Scientist: Let me set out the problem. The target is an HPt domain-containing protein from bacteria, and the binder is an 85-residue minibinder that lays two helices against it.

Target sequence: MFDNIFDWNLAISRAGGNKDLAHELTGLLAETIKELKPKISEAWASGQIDIASQLTHKLHGGVAYTGAQALQAAAKKFEQATKAGSKDASTYEELYNAMLAFETFVKELD

Starting binder sequence: MSSSSSSSEESEKAKRRILELAEDAMEYHKKQLDRLKKIVRKKVKKSKGSSEENVENIIRAMESLHDEKEEDFMEDVEEALEALQ

Structure prediction before any mutation:
């Protein structure tokens, strides 16, 4: 139940049953993470939690079209905590680890 | 309140920052959606047995989810602006 890195059946369903499309959308999410992960990390490290939260919101579009449920949950938790003004590092670490886990998953696909 | 100008300036600056970040995030989502629609049209049309209706159904689902997420996002933005009073 927990630690579901990626639900491939969900990703294919969201792609209308097209496996090649599901793969391409998953790769696009990996490109998005490559762009946003360092920016989120920099914003967090510099204490700009409002920027880190808004950058994390940018991930939601890509996540919604794939099966990256663990990343989706981590992003939601982090965004909710930072909008409440929390500077607690636990949700940030969970988000960062989920992004790394997804990147590793994508590398193992091909 | 005599010091409201200093507090008001900080609050106004913070509100402007939130609105700028919100607009940037919304534009990013719009560009991402446009890119995704191009991918869907290209990939699905190349798949044998695919119809124009199937392409449009996938795109419509993407647009519906996009609209839902933007509504949630705007609610978060409004809450953040209210917290800056």
């Amino acid at each position: 139940m927990f630690d579901n890195i990626f639900d491939w059946n969900l990703a294919i369903s969201r792609a209308g049953g097209n496996k090649d499309l599901a793969h391409e959308l998953t790769g696009l999410l990996a490109e998005t993470i490559k762009e946003l992960k360092p920016k989120i990390s920099e914003a967090w490290a510099s204490g700009q939690i409002d920027i880190a939260s808004q950058l994390t919101h940018k991930l939601h579009g890509g996540v919604a079209y794939t099966g990256a449920q663990a990343l989706q949950a981590a992003a939601k938790k982090f965004e909710q905590a930072t909008k409440a003004g929390s500077k607690d590092a636990s949700t940030y670490e969970e988000l960062y680890n989920a992004m790394l886990a997804f990147e590793t998953f994508v590398k193992e696909l091909d | 309140m005599s010091s409201s100008s200093s507090s008001s300036e900080e609050s106004e600056k913070a509100k402007r920052r939130i609105l700028e970040l919100a607009e940037d995030a919304m534009e990013y989502h719009k560009k991402q959606l446009d890119r995704l629609k191009k991918i869907v049209r290209k990939k699905v049309k190349k798949s044998k047995g695919s119809s124009e209706e199937n392409v449009e159904n996938i795109i419509r689902a993407m647009e519906s989810l996009h609209d839902e997420k933007e509504e949630d996002f705007m609610e978060d933005v409004e809450e953040a602006l209210e917290a800056l009073q």

The site is mostly helical and chemically mixed. It has nonpolar side chains such as Leu21, Leu25, Leu28 and Tyr65, acids such as Glu24, Glu31 and Asp50, and bases such as Lys58 and Lys83. A binder has to bury the greasy part without leaving the charges unanswered.

Colleague: Yes, and one caution covers all that follows: the structures and the binding effects we discuss are computed predictions, and nothing here has been measured at the bench.

Scientist: Start in the binder's helix 1. Is I39V/K43L likely to be harmful to binding?

Colleague: Yes, likely harmful, by prediction, so the parent sequence stays. In the parent, the binder's Ile39 packs against the target's Glu24, and Lys43 forms a salt bridge with that same Glu24. The model doesn't place either new side chain reliably, so there are no new contacts to compare. Leu carries no charge, so losing the salt bridge may be part of the cost, but the two mutations can't be separated.

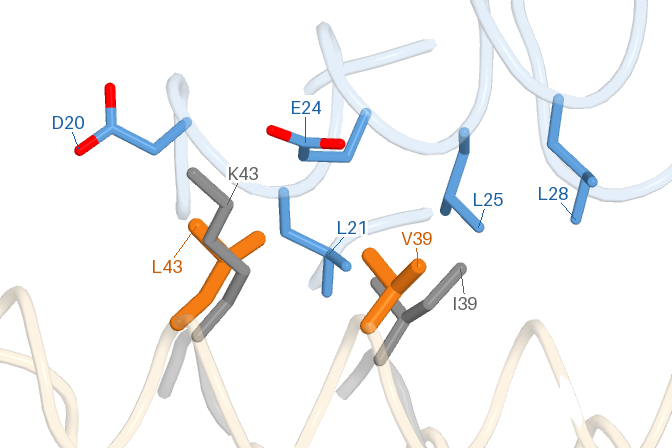
Close-up of K43L and I39V, with the old side chains in gray, the new ones in orange, and the target's Asp20, Leu21, Glu24, Leu25 and Leu28 in blue. Only one of the repeated predictions is pictured each time, with dashes for its possible hydrogen bonds; the text follows the consensus of the predictions, so the two can differ.

Scientist: If we make K43R/L65E, one mutation in each helix, do we lose affinity?

Colleague: No, affinity is predicted to be kept, though with no gain the parent sequence is unchanged. Arg43 keeps the salt bridge with the target's Glu24 and also rests on Leu21. In helix 2, Glu65 still touches the target's Ala64 and Tyr65, as Leu65 does. Keeping the positive charge at position 43 probably helps this mutant hold level.

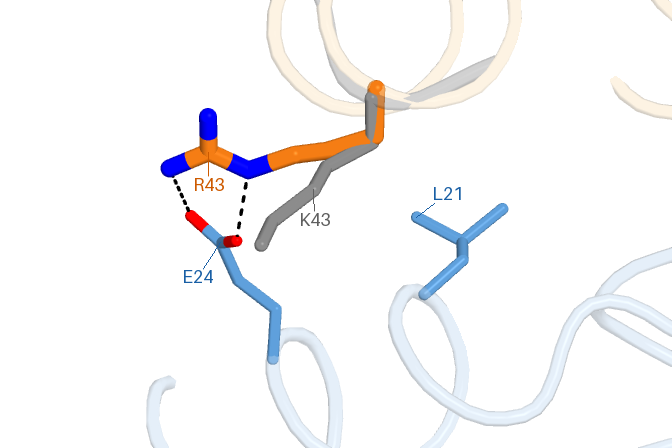
Close-up of K43R, showing the old and new side chains with the target's Leu21 and Glu24.

Scientist: If A22I/L36I were the only difference from the parent sequence, would predicted binding remain the same?

Colleague: No, it would decrease, so neither mutation is carried forward. Ala22 has no steady contact with the target, while the binder's Leu36 sits on the target's Leu28 and Tyr65. Neither Ile is positioned with any certainty in the mutant, so the contacts don't tell us which one does the damage.

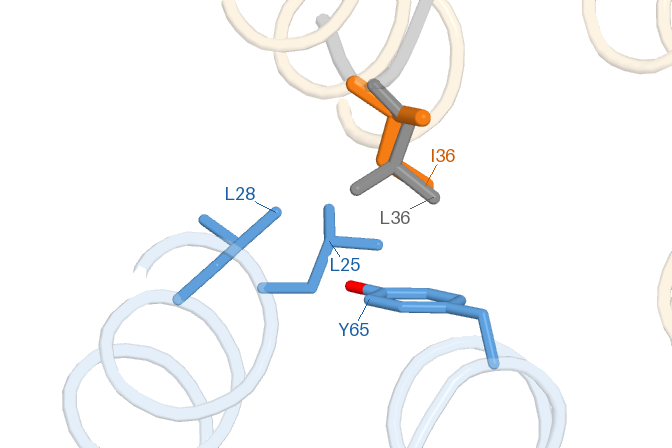
Close-up of L36I, showing the old and new side chains with the target's Leu25, Leu28 and Tyr65.

Scientist: Is Y28M/K43L, again in helix 1, likely to be harmful to binding?

Colleague: Yes, likely harmful in the model, and the parent sequence stands. Tyr28 lies against the target's Lys58, and Lys43 pairs with Glu24. The replacements have no dependable placement. K43L again removes a charge that faces an acid, which may contribute, but Y28M could matter just as much.

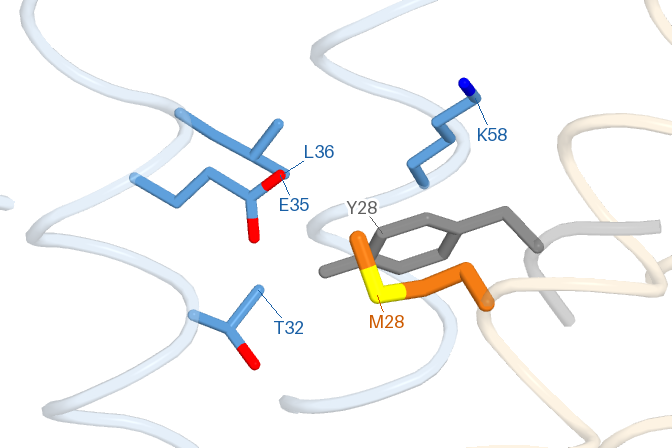
Close-up of Y28M, showing the old and new side chains with the target's Thr32, Glu35, Leu36 and Lys58.

Scientist: If we make R35K/L36W, do we lose affinity?

Colleague: No, affinity is predicted to be about the same, and the parent sequence remains. Arg35 packs on the target's Leu28 and forms a salt bridge with Glu31; Lys35 only grazes Leu28 and loses the salt bridge. Trp36 spreads over more of the target than Leu36 did: Leu25, Leu28, Gly62, Tyr65 and Thr66. The larger aromatic surface may offset the lost charge pair.

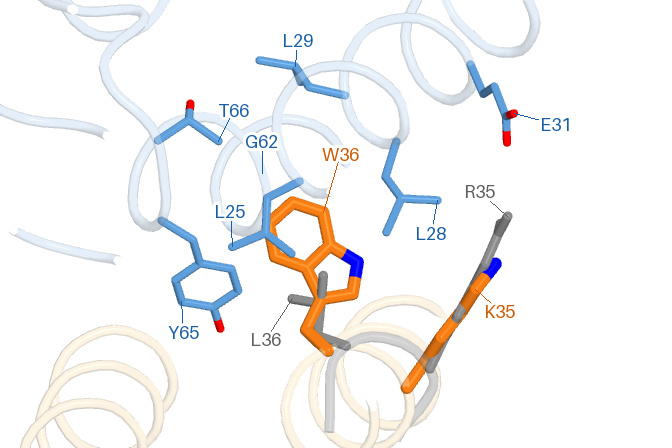
Close-up of L36W and R35K, showing the old and new side chains with the target's Leu25, Leu28, Leu29, Glu31, Gly62, Tyr65 and Thr66.

Scientist: If L36V/F73M were the only difference from the parent sequence, would predicted binding remain the same?

Colleague: No, it would increase, and by a large margin, so both mutations enter the parent sequence. Val36 packs on the target's Leu25 and Tyr65, where Leu36 used Leu28 and Tyr65. In helix 2, Met73 keeps the contact with His57 but drops Gln54. The binder's His29 also gains a hydrogen bond to His57, and Ile39 gains contact with Leu25. Val is still nonpolar, which suits its neighbors, but the contacts don't account for so large a gain or say which mutation earns it.

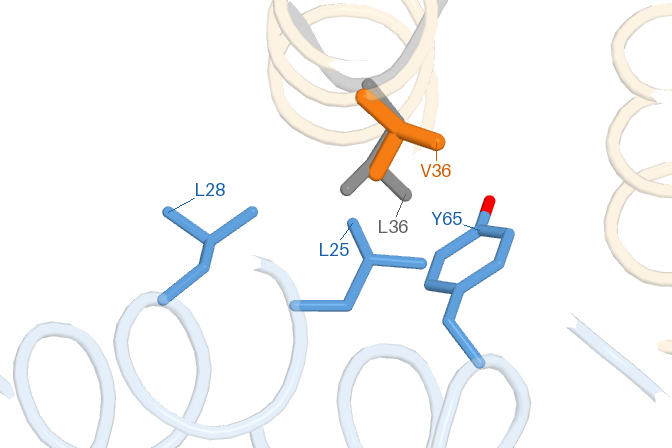
Close-up of L36V, showing the old and new side chains with the target's Leu25, Leu28 and Tyr65.

Scientist: Now helix 2. Is L65V/D76F likely to be harmful to binding?

Colleague: Yes, likely very harmful, according to the prediction, so the parent sequence holds. Leu65 packs on the target's Tyr65, and Asp76 forms a salt bridge with Lys83. The model is unsure where both new side chains go. Phe can't pair with a lysine's charge as Asp does, a likely part of the loss, though L65V may share the blame.

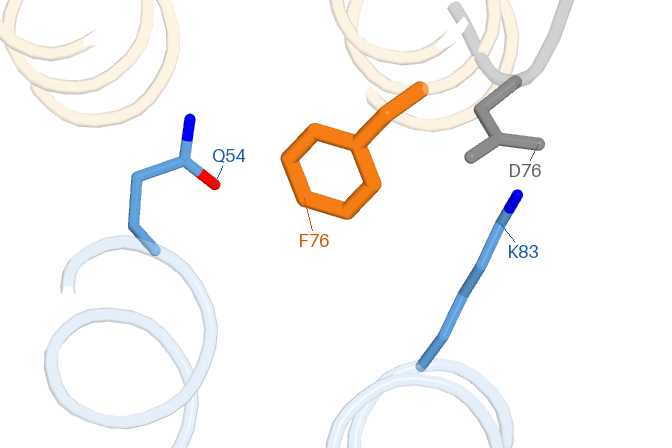
Close-up of D76F, showing the old and new side chains with the target's Gln54 and Lys83.

Scientist: If we make K43I/M73F, which puts Phe back at position 73, do we lose affinity?

Colleague: No, we are predicted to gain it, and both mutations are carried forward. Ile43 gives up the salt bridge with Glu24 but packs on the target's Asp20, Leu21 and Glu24. Phe73 rests on His57, as Met73 did. Elsewhere, hydrogen bonds from the binder's His29 to His57 and from Gln32 to Thr32 disappear. The added nonpolar contact at 43 may help, but K43L went badly in two other pairs, so losing the charge isn't a benefit in itself.

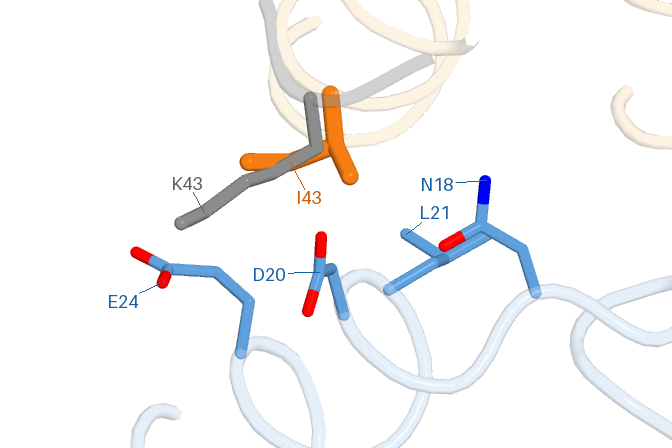
Close-up of K43I, showing the old and new side chains with the target's Asn18, Asp20, Leu21 and Glu24.

Scientist: If A25V were the only difference from the parent sequence, would predicted binding remain the same?

Colleague: Yes, it would stay about the same, so Ala25 is retained. Ala25 makes only glancing contact with the target's Gln54, His57 and Lys58, whereas Val25 packs firmly on all three. Gln32 also regains its hydrogen bond to Thr32. More contact alone evidently doesn't buy better predicted binding here.

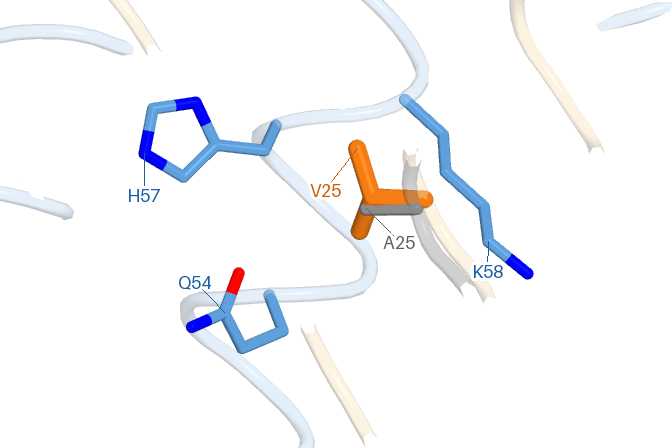
Close-up of A25V, showing the old and new side chains with the target's Gln54, His57 and Lys58.

Scientist: Is M62L/L65D, both in helix 2, likely to be harmful to binding?

Colleague: Yes, likely very harmful in the model, and the parent sequence is kept. Met62 packs on the target's Leu25 and Tyr65, and Leu65 on Arg14 and Tyr65. The mutant's side chains have no trustworthy positions. A charged Asp is a poor match for the ring of Tyr65, which may explain some of it, but M62L came along too.

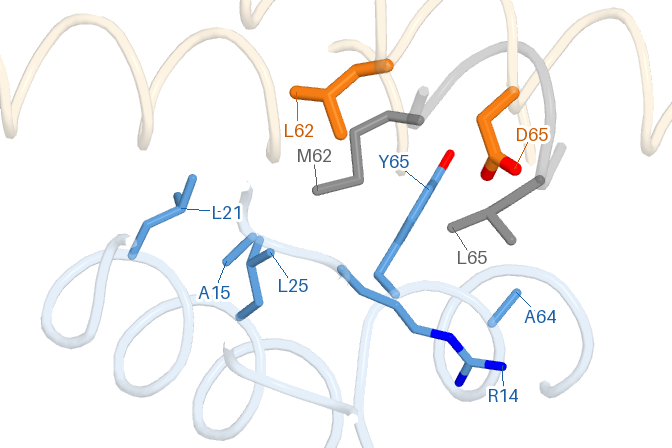
Close-up of M62L and L65D, showing the old and new side chains with the target's Arg14, Ala15, Leu21, Leu25, Ala64 and Tyr65.

Scientist: If we make A25V/V40A, do we lose affinity?

Colleague: No, predicted affinity rises, and both mutations join the parent sequence. Val25 again packs on Gln54, His57 and Lys58. Ala40 is smaller than Val40 but still touches the target's Leu21, while Ile39 loses its contact with Leu25. Since A25V alone was neutral in this same parent, the gain seems to need V40A, either by itself or in combination. The contacts don't show why.

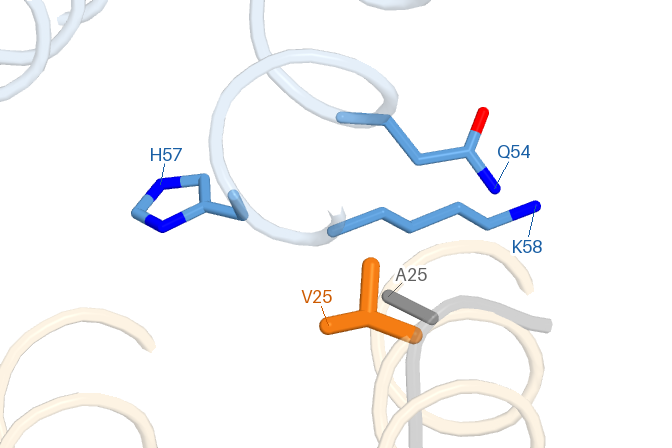
Close-up of A25V in the A25V/V40A mutant, showing the old and new side chains with the target's Gln54, His57 and Lys58.

Scientist: If D24Q were the only difference from the parent sequence, would predicted binding remain the same?

Colleague: No, it would decrease sharply, so Asp24 stays. Asp24 has a hydrogen bond to the target's Gln54 and a salt bridge with Lys58. Gln24 keeps the first and loses the second, and Tyr28 drops its contact with the target's Leu36. Gln is neutral, so the missing charge pair with Lys58 is the likeliest reason.

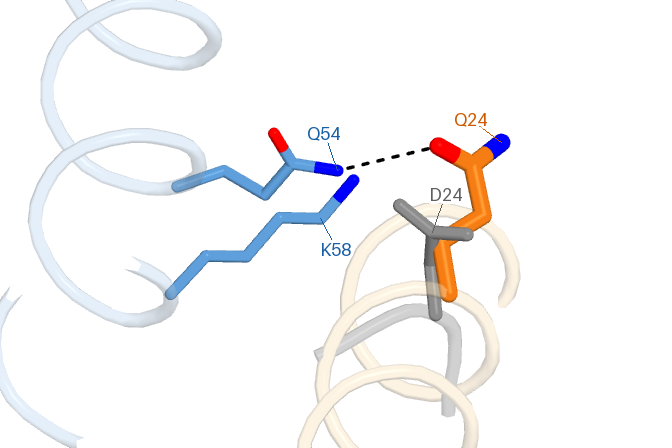
Close-up of D24Q, showing the old and new side chains with the target's Gln54 and Lys58.

Scientist: Is L65M likely to be harmful to binding?

Colleague: Yes, likely harmful, by prediction, so Leu65 remains. Met65 packs on the same two target residues, Arg14 and Tyr65. The differences lie elsewhere: Lys69 loses contact with His60 and Tyr28 with Leu36, while Ile58 gains Gly16 and Met62 gains Leu21. Those mixed shifts don't clearly explain the drop.

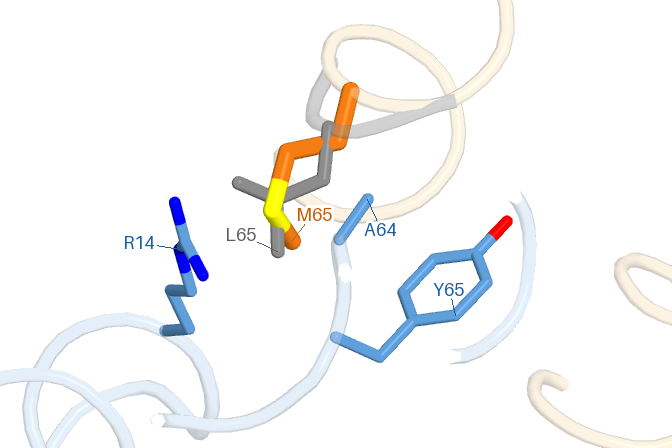
Close-up of L65M, showing the old and new side chains with the target's Arg14, Ala64 and Tyr65.

Scientist: If we make Y28W, one large aromatic for another, do we lose affinity?

Colleague: Yes, predicted affinity falls a long way, and Tyr28 is kept. Tyr28 makes a hydrogen bond to the target's Glu35 and packs on Glu35, Leu36 and Lys58. Trp28 still covers Leu36 and Lys58 and adds Thr32, but has no hydrogen bond to Glu35. Gln32 also loses its hydrogen bond to the backbone of Lys58. Losing those polar contacts probably outweighs the larger ring.

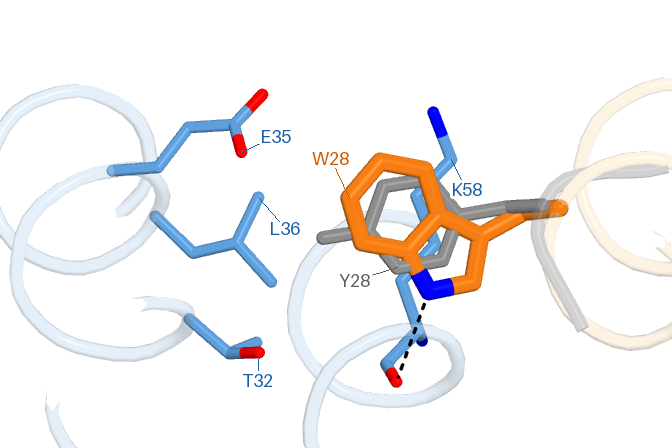
Close-up of Y28W, showing the old and new side chains with the target's Thr32, Glu35, Leu36 and Lys58.

Scientist: If Q32R/L65M were the only difference from the parent sequence, would predicted binding remain the same?

Colleague: No, it would decrease, so neither is adopted. Arg32 keeps Gln32's hydrogen bond to the backbone of Lys58 and adds packing on the target's Gly61, Gly62 and Tyr65. Met65 again holds Arg14 and Tyr65. However, Leu21 loses Asp50, Val25 loses His57 and Tyr28 loses Leu36. L65M is predicted to be harmful alone, so it may account for the drop; Q32R's own effect is unknown.

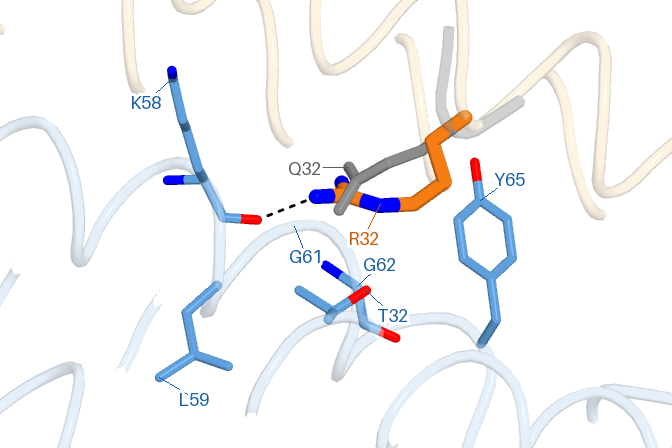
Close-up of Q32R, showing the old and new side chains with the target's Thr32, Lys58, Leu59, Gly61, Gly62 and Tyr65.

Scientist: Is L33M/I58L, one mutation in each helix, likely to be harmful to binding?

Colleague: Yes, likely very harmful in the model, and the parent sequence is unchanged. Met33 packs on the target's Tyr65, which Leu33 only brushes, and Leu58 packs on Ala15, where Ile58 lightly meets Ala15, Gly16 and Leu21. Meanwhile, Tyr28 swaps its hydrogen bond from Glu35 to Thr32 and leaves Leu36. That disturbance at Tyr28 may matter more than the added packing, but the mutations aren't separated.

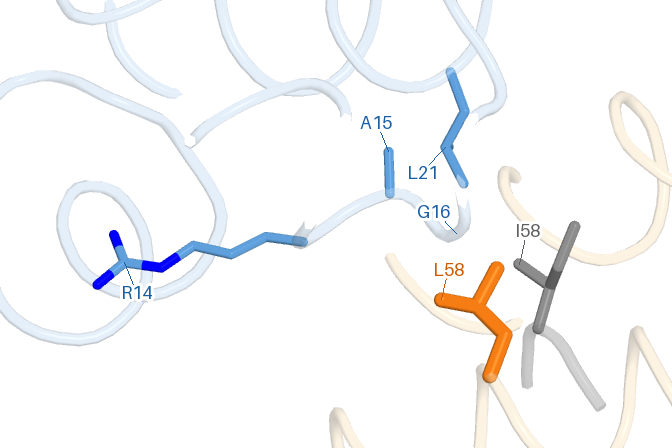
Close-up of I58L, showing the old and new side chains with the target's Arg14, Ala15, Gly16 and Leu21.

Scientist: If we make S47Q, in the loop after helix 1, do we lose affinity?

Colleague: No, we are predicted to gain it, and S47Q enters the parent sequence. Ser47 has a hydrogen bond to the target's Asn18; Gln47 has one to Asn18 and another to Asp20. Met62 also gains contact with Ala15, while Lys69 loses a hydrogen bond to His60. The longer polar side chain probably helps by reaching both loop-side partners.

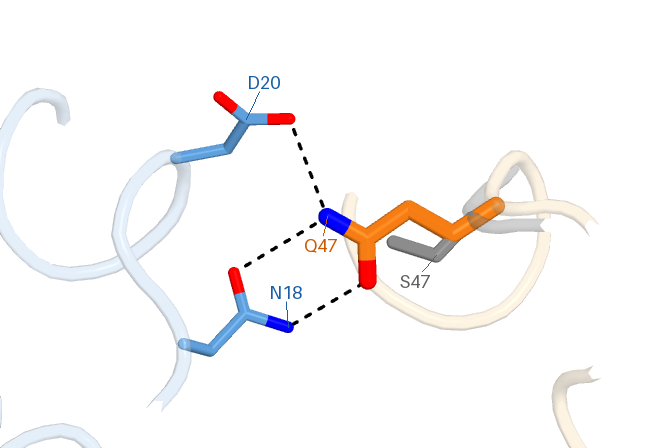
Close-up of S47Q, showing the old and new side chains with the target's Asn18 and Asp20.

Scientist: So which design is the best overall?

Colleague: This last parent sequence, predicted to bind far better than the start. It differs by A25V, L36V, V40A, K43I and S47Q, with Phe73 back as it began.

Best design sequence: MSSSSSSSEESEKAKRRILELAEDVMEYHKKQLDRVKKIARKIVKKQKGSSEENVENIIRAMESLHDEKEEDFMEDVEEALEALQ

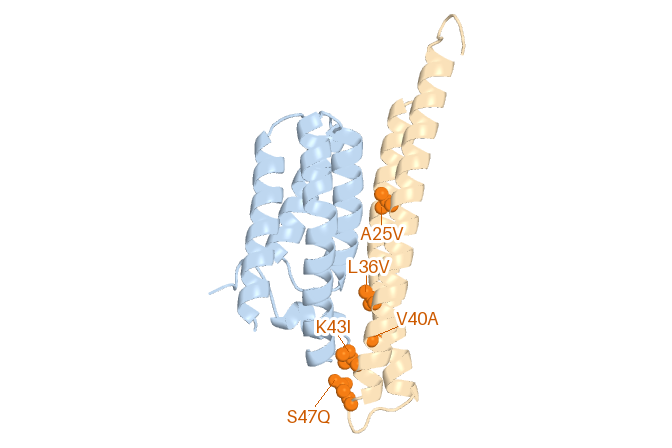
The whole final complex, with the target in pale blue, the binder in pale orange, and the side chains that differ from the start as orange spheres.

Scientist: What does this target want from a binder, then?

Colleague: The predictions favor matched charges at the rim. Asp24 facing Lys58 is the clearest case, because D24Q tests it alone. Asp76 facing Lys83 and Arg35 facing Glu31 look sensible too, though they were only changed alongside other positions.

Tyr28 should stay: it combines an aromatic ring with a hydrogen bond to Glu35, and Trp is predicted to be much worse. Leu65 is best left alone against Arg14 and Tyr65, since even Met costs predicted affinity. At 47, a polar side chain long enough to reach both Asn18 and Asp20 is favored.

Along the nonpolar stretch, the best design has Val36 near Leu25 and Tyr65, Ala40 on Leu21, and Ile43 over Asp20, Leu21 and Glu24. Those choices came in pairs, so hold them more loosely. Position 43 is no license for any greasy residue, as both mutants with Leu there did worse.

What to avoid is giving up a charge pair or a hydrogen bond merely for more surface. Val25 added contact without a predicted gain on its own, and Trp28 kept much of its packing and still fell far behind.